The starting design is a nanobody set against a CopC domain-containing protein from Paraburkholderia. All structures and outcomes described here come from computation, and none was measured in the laboratory.

Target sequence: MKPIDSSRLSPRASRAARVAAACATALAFSSIAFAHALPTSREPAPNATVSAPNQVTIHFSEPLEPAFSKITLTDANSGAAVAGTSEVDPQDKKTMHLAVQTLAPGRYTVHWNVVASDGHRTHGDYAFTVK

Starting nanobody: QLQLVESGGGLVQAGGSLRLSCTASGSTKDMGWFRQGPGKEREFVASIIVSSGRTYYVDSVKGRFTISRDNAKNTLYLQMNSLKSEDTAVYYCAARQEVVSIFEDHWGKGTRVTVSS

Predicted complex (target, then binder):
Amino acid sequence: MKPIDSSRLSPRASRAARVAAACATALAFSSIAFAHALPTSREPAPNATVSAPNQVTIHFSEPLEPAFSKITLTDANSGAAVAGTSEVDPQDKKTMHLAVQTLAPGRYTVHWNVVASDGHRTHGDYAFTVK
Amino acid sequence: QLQLVESGGGLVQAGGSLRLSCTASGSTKDMGWFRQGPGKEREFVASIIVSSGRTYYVDSVKGRFTISRDNAKNTLYLQMNSLKSEDTAVYYCAARQEVVSIFEDHWGKGTRVTVSS
């Protein structure tokens, strides 16, 4: 569809508007090429109280590098590590899973430390409670 | 402080091969290669999990590049075959170190690979 049409400004104004729109589109695509991976959803959710899950799942905003990306879990009271296996989902590089054994009731801290495919590292933590 | 020293870069014709090396000054966890082409963002190339030996590659290099590690020499390798002009970049060795429950990434200064047609 044409850019600005019904007012029919001078030919220079119309041309400038079309050029400006094209440039803005190109700049928008360029800015997407460089982004940090951040959680977009977390299961269990932060601060949720849930029945003992058998895994923790985090979906990220960018694809992840599998060797440099990890999720870990600790018992929030004792600080003790909870045994588990983390991996990037083989069918969705934006998703990570931490498989865990049966969790006793209590509060747990999830630690995520990931590398996006462009080499940028991000990290964070959050907690949930097992009832 | 962990230091990573790359070598093996150079000028090569398309279709040719190069082998990059990266020697670490101390213990590392997982290691990998990233590259930055002219006017481009840095991108992942390949990685290896130290404990299992499992390897990962970006799709554009699968079947052409092979990552490996000699644990006795603390040396990471990247065998690059069937090189294309699009492989022209500065290649960086990267290593993960665990420091008090937080990963620290360490990077080499890079080695330049130029693929001419």
């Amino acid at each position: 569809m044409k850019p600005i049409d019904s007012s029919r400004l001078s030919p220079r104004a119309s041309r400038a508007a079309r050029v400006a729109a094209a440039c803005a589109t190109a700049l928008a695509f360029s800015s997407i090429a460089f982004a940090h991976a951040l959680p977009t959803s977390r299961e269990p959710a932060p601060n949720a109280t849930v029945s003992a899950p058998n895994q923790v799942t985090i979906h990220f905003s960018e694809p992840l590098e599998p060797a440099f990306s990890k999720i870990t879990l600790t018992d929030a009271n004792s600080g003790a590590a909870v045994a588990g296996t983390s991996e990037v989902d083989p069918q969705d590089k934006k998703t990570m899973h931490l498989a865990v054994q049966t969790l006793a009731p209590g509060r747990y801290t999830v630690h995520w430390n990931v590398v996006a495919s462009d080499g940028h590292r991000t990290h964070g933590d959050y907690a949930f409670t097992v009832k | 402080q962990l230091q990573l020293v790359e070598s093996g870069g150079g000028l090569v014709q398309a279709g040719g091969s190069l082998r990059l090396s990266c020697t670490a000054s101390g213990s590392t966890k997982d290691m990998g290669w990233f590259r930055q082409g002219p006017g481009k963002e840095r991108e992942f190339v390949a990685s290896i999990i130290v404990s299992s030996g499992r390897t990962y590659y970006v799709d554009s290099v699968k079947g052409r590049f092979t990552i490996s590690r000699d644990n006795a020499k603390n040396t990471l390798y990247l065998q690059m075959n069937s090189l294309k002009s699009e492989d022209t970049a500065v290649y960086y060795c990267a290593a993960r170190q665990e420091v008090v429950s937080i990963f620290e990434d360490h990077w080499g200064k890079g080695t330049r690979v130029t693929v001419s047609s």

Numbering runs sequentially along each chain, with no antibody scheme, and residues belong to the binder unless marked as the target's.

The nanobody sits over a target loop, where Ser47 hydrogen-bonds to target Glu65, Tyr56 rests on target Pro66, Ile49 and Asp30 meet target Ala67, and Asp30 and Ala94 touch target Phe68. Phe34 and Phe44 cover the target's Ser117 to Gly119. Phe103 lies against target Lys70 and Asn113, Arg96 brings its positive charge near that lysine, and Asp105 forms a salt bridge with target Arg121. Each variant is built on the best design so far, the incumbent, and compared with it.

Problem: Neither Arg54 nor Val100 has a steady contact with the target. What follows from changing Arg54 to Leu and Val100 to Arg?

Solution: The variant ranks higher and becomes the incumbent. Neither new residue makes a steady contact either, so the contacts do not explain the gain.

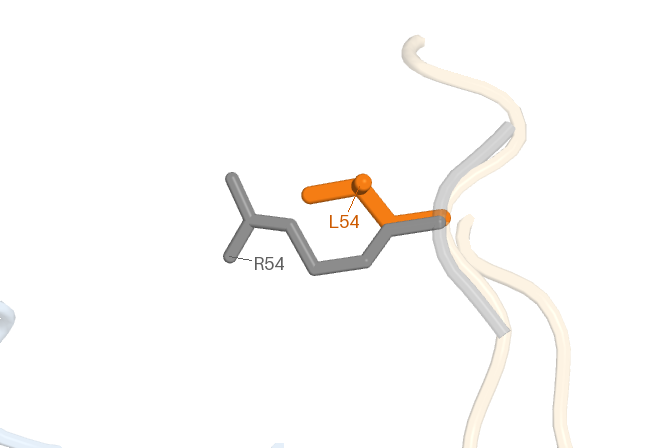
Arg54 to Leu, with the old side chain gray and the new one orange; target residues, blue in close-ups, are too distant to appear. Each close-up shows one of several predicted models, with close polar atoms joined by dashes; the discussion ignores those that don't recur across predictions.

Problem: Ala94 rests against target Phe68. How does Ala94 to Trp fare?

Solution: It ranks far lower, and no reliable binding pose emerges. The large indole ring probably cannot fit beside the target's phenylalanine.

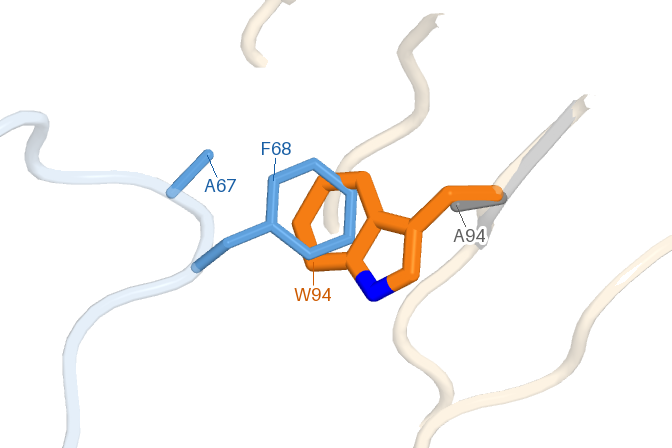
Ala94 to Trp, laid onto the incumbent's pose beside target Ala67 and Phe68.

Problem: Gly32 and Ala95 each graze target Phe68. What happens with Gly32 to Phe and Ala95 to Val?

Solution: The pair ranks far below the incumbent, and the nanobody cannot be placed with confidence. Crowding is a likely cause, though either replacement could be responsible.

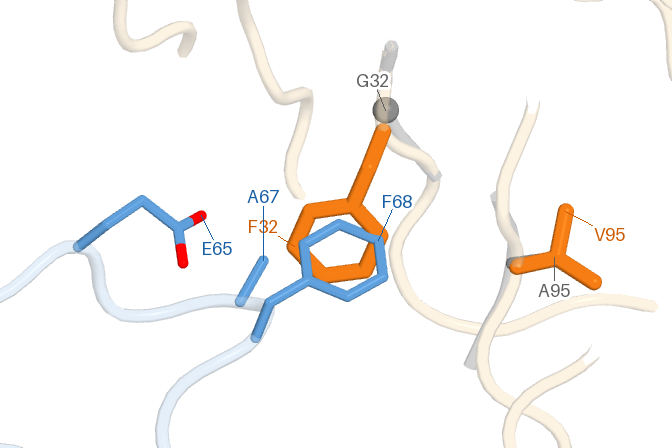
Gly32 to Phe and Ala95 to Val, laid onto the incumbent's pose with target Glu65, Ala67 and Phe68.

Problem: In the incumbent, Ala94 touches target Phe68 and Phe103 only brushes target Lys70. Where do Ala94 to Phe and Phe103 to Glu leave the design?

Solution: Far lower in rank, with an uncertain pose. A ring at position 94 may crowd the site, as tryptophan seems to, but the glutamate's effect cannot be separated.

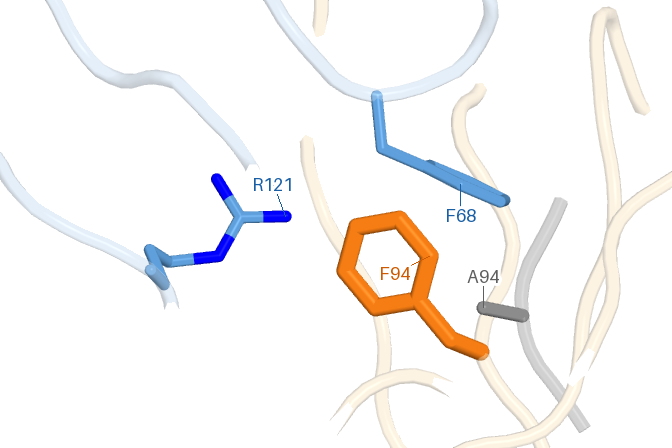
Ala94 to Phe, with target Phe68 and Arg121.

Problem: Ile49 lies on target Ala67, and Phe103 just reaches target Lys70. What comes of Ile49 to Thr with Phe103 to Tyr?

Solution: The rank is about the same, and the incumbent stays. Thr49 has no steady contact, Tyr103 skims target Lys70 and Thr85, and Glu43 now meets target Gly119. Small losses and gains may cancel.

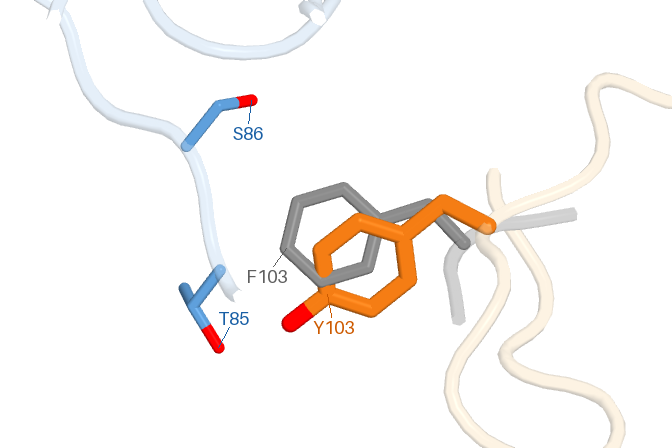
Phe103 to Tyr, with target Thr85 and Ser86.

Problem: Glu98 and Ser101 make no consistent contact with the target. What is the effect of Glu98 to Val and Ser101 to Gly?

Solution: This variant ranks far higher, and both replacements are carried forward. Val98 settles on target Thr85, and Gly101 forms a backbone-to-backbone hydrogen bond with target Gly84. Ile102 also gains target Ala81 and Ala83, and Phe34 gains target Arg121. Glycine's flexibility may let the binder's loop lie along this target loop while valine supplies a nonpolar surface, but neither can be credited alone.

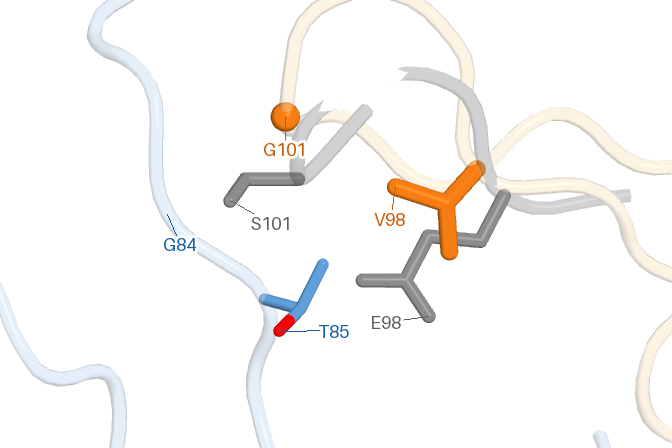
Ser101 to Gly and Glu98 to Val, with target Gly84 and Thr85.

Problem: Ser47 hydrogen-bonds to target Glu65 and touches target Phe68. How does Ser47 to Val compare?

Solution: It ranks far lower and yields no dependable pose. Valine has no hydroxyl to offer the carboxylate, and its branched shape may also be too wide here.

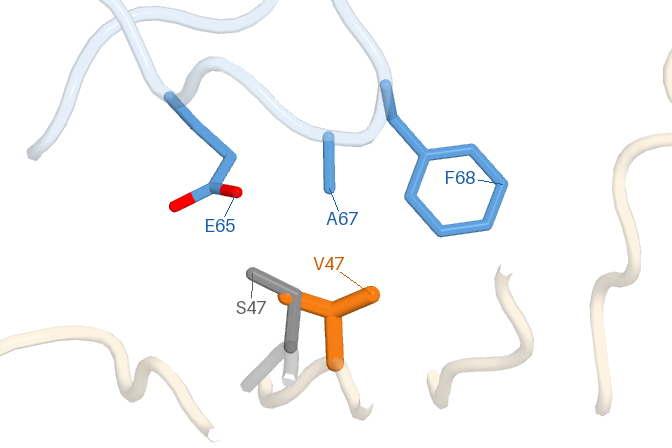
Ser47 to Val, with target Glu65, Ala67 and Phe68.

Problem: Gly32 makes only glancing contact with target Phe68. What does Gly32 to Ser do?

Solution: The design ranks far lower, with no convincing pose. Since even serine is poorly tolerated, this position probably needs either the space or the backbone freedom of glycine.

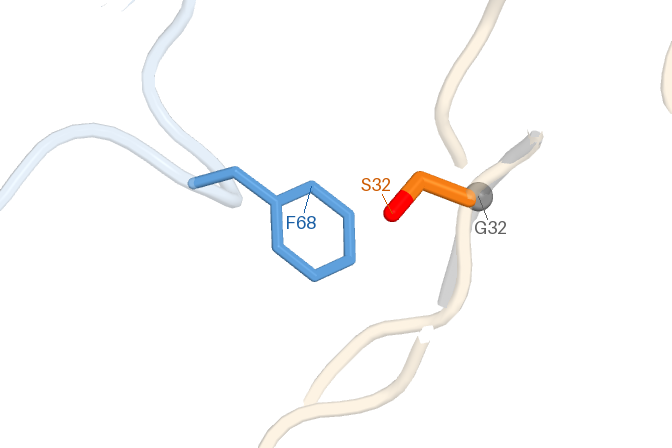
Gly32 to Ser, laid onto the incumbent's pose beside target Phe68.

Problem: Arg96 hydrogen-bonds to the backbone of target Ala67 and leans on target Phe68, while Phe103 now covers target Lys70, Thr85 and Ser86. What about Arg96 to Tyr with Phe103 to Gly?

Solution: The result ranks far lower. Tyr96 lies against target Lys70 without the old hydrogen bond, and Gly103 merely grazes target Thr72. Phe34, Val98 and Ile102 also lose contacts, suggesting that the damage spreads beyond the replaced residues.

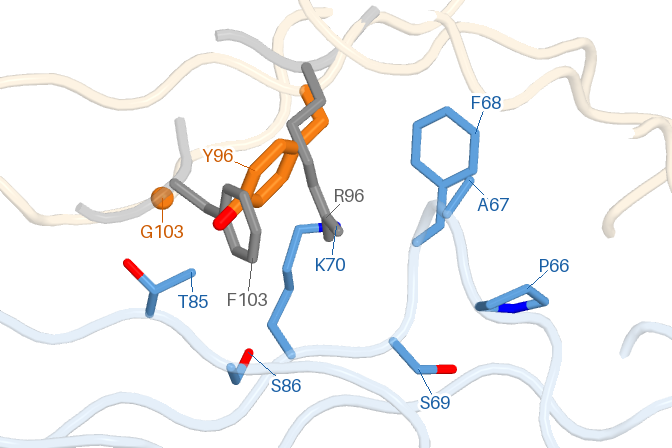
Arg96 to Tyr and Phe103 to Gly, with the target's Pro66 to Lys70, Thr85 and Ser86.

Problem: Ala94 still sits against target Phe68. How does Ala94 to Ile fare?

Solution: It ranks about level and is not kept. Ile94 holds the same contact, while Ile102 loses target Ala81 and Ala83, and Arg96 nears the like charge of target Lys70. The position apparently accepts moderate aliphatic bulk without profiting from it.

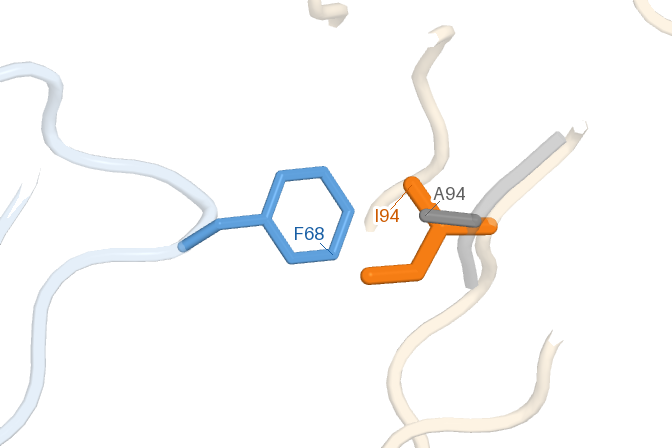
Ala94 to Ile, with target Phe68.

Problem: Arg96 engages target Ala67 and Phe68, and Phe103 spans target Lys70, Thr85 and Ser86. What follows from Arg96 to Asp and Phe103 to Tyr?

Solution: The variant ranks far lower. Asp96 makes a salt bridge with target Lys70 but gives up arginine's loop contacts, and Tyr103 lies on target Lys70 and Thr72. Tyrosine was tolerated in an earlier pair, which casts suspicion on the aspartate, although position 103 was less engaged then.

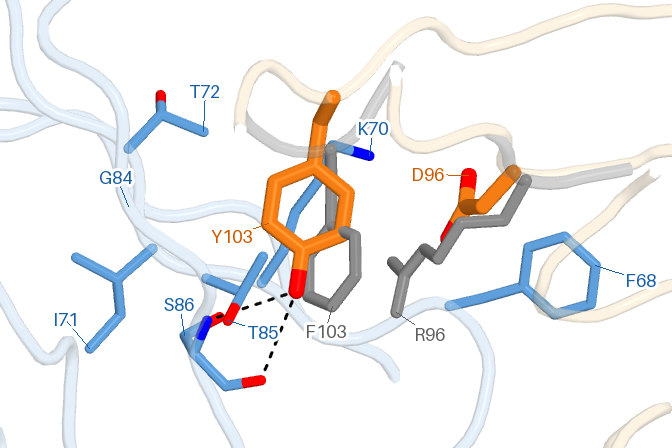
Phe103 to Tyr and Arg96 to Asp, with target residues including Phe68, Lys70, Thr72 and Thr85.

Problem: Ser47 hydrogen-bonds to target Glu65, Arg96 to the backbone of target Ala67, and both touch target Phe68. What happens with Ser47 to Leu and Arg96 to Lys?

Solution: Together they rank far lower, leaving no trustworthy pose. Leucine, like valine, removes the hydroxyl and adds bulk, which may be enough; lysine's own effect is unknown.

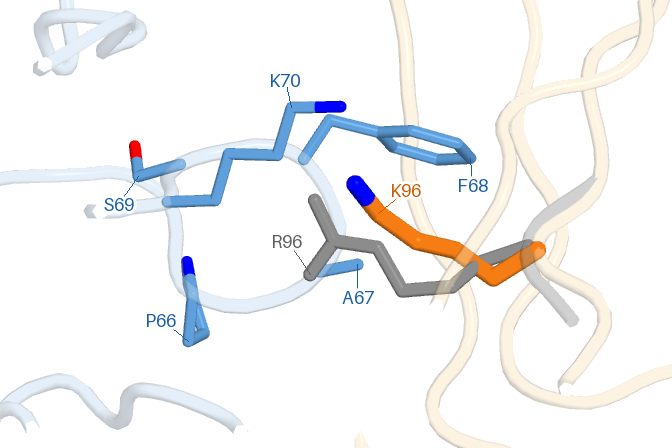
Arg96 to Lys, laid onto the incumbent's pose with the target's Pro66 to Lys70.

Problem: Asp30 rests on target Ala67. Where does Asp30 to Ala rank?

Solution: Higher, making it the new incumbent. Ala30 touches both target Ala67 and Phe68. Arg96 gains a hydrogen bond to the backbone of target Phe68, though it nears target Lys70, and Ile102 loses target Ala83. A methyl group probably suits this nonpolar patch better than a carboxylate, which is costly to take out of water.

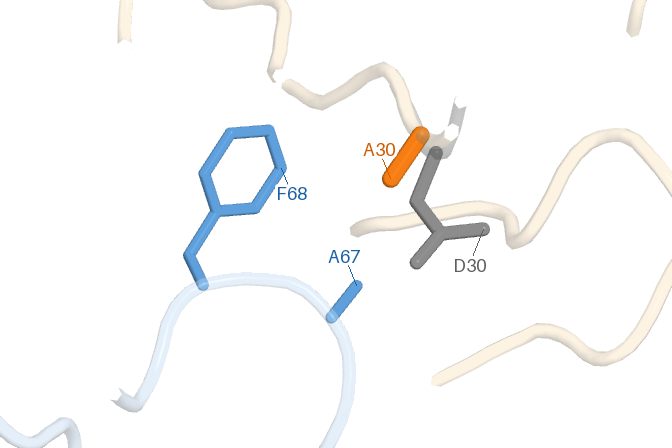
Asp30 to Ala, with target Ala67 and Phe68.

Problem: Tyr56 lies on target Glu65 and Pro66. Arg96 hydrogen-bonds to the backbone of target Ala67, Phe68 and Ser69 and presses against target Phe68 and Lys70. What comes of Tyr56 to Trp with Arg96 to Asn?

Solution: The incumbent stays, as this variant ranks lower. Trp56 adds target Leu64 and Ile49 adds target Pro66, but Asn96 keeps only the bond to target Ala67. Ala30 loses target Phe68, and Phe34 loses target Val115. These losses plausibly outweigh the added packing and the reduced charge repulsion.

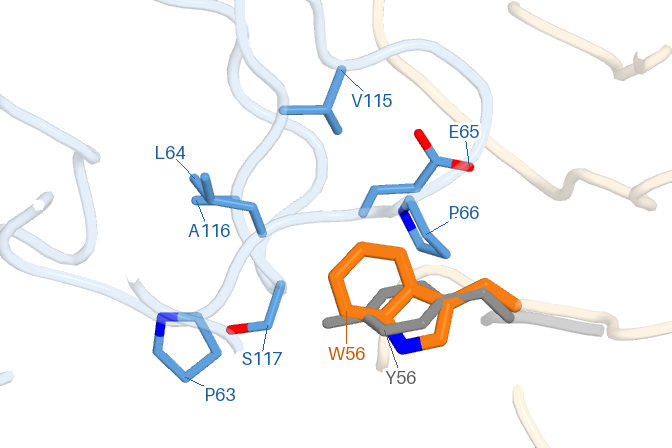
Tyr56 to Trp, with the target's Pro63 to Pro66 and Val115 to Ser117.

Problem: Arg100 lightly brushes target Ala83. What does Arg100 to Val do?

Solution: The rank hardly moves, so arginine stays. Valine makes the same faint contact. This hints that Leu54 mattered more in the first variant, although the design has changed since.

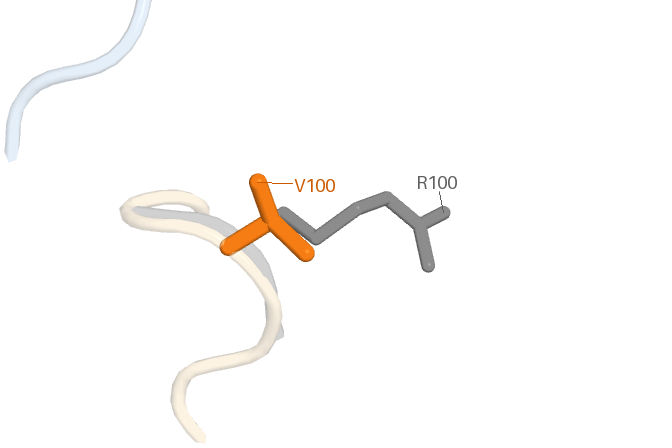
Arg100 to Val, with no target residue near enough to be drawn.

The best design overall carries Asp30 to Ala, Arg54 to Leu, Glu98 to Val, Val100 to Arg and Ser101 to Gly. It ranks far higher than the start, and its interface is predicted with confidence.

Final nanobody: QLQLVESGGGLVQAGGSLRLSCTASGSTKAMGWFRQGPGKEREFVASIIVSSGLTYYVDSVKGRFTISRDNAKNTLYLQMNSLKSEDTAVYYCAARQVVRGIFEDHWGKGTRVTVSS

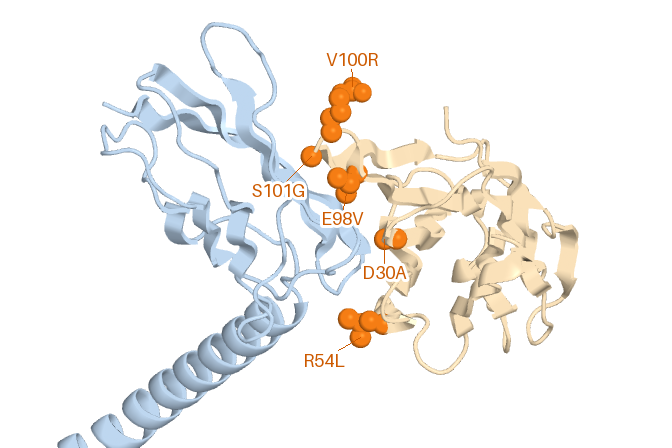
The final complex, with the target pale blue, the binder pale orange and the side chains that differ from the start as orange spheres.

The predictions favor a binder that fits closely around target Phe68 and its loop. That means glycine at 32, a small nonpolar residue at 30, alanine or isoleucine at 94, and serine at 47 to hydrogen-bond with target Glu65. They favor arginine at 96, which reaches the loop's backbone despite nearby target Lys70, although its alternatives all came paired with other replacements.

Beyond this core, Val98, Gly101 and Phe103 are favored for nonpolar packing and backbone hydrogen bonding along the target's Gly84 to Ser86. Phe34 and Phe44 cover target Val115, and Asp105 pairs with target Lys70. For predicted binding, the things to avoid are aromatic bulk at 94, a side chain at 32, larger nonpolar residues at 47, and trading the backbone hydrogen bonds of Arg96 for a simple charge match.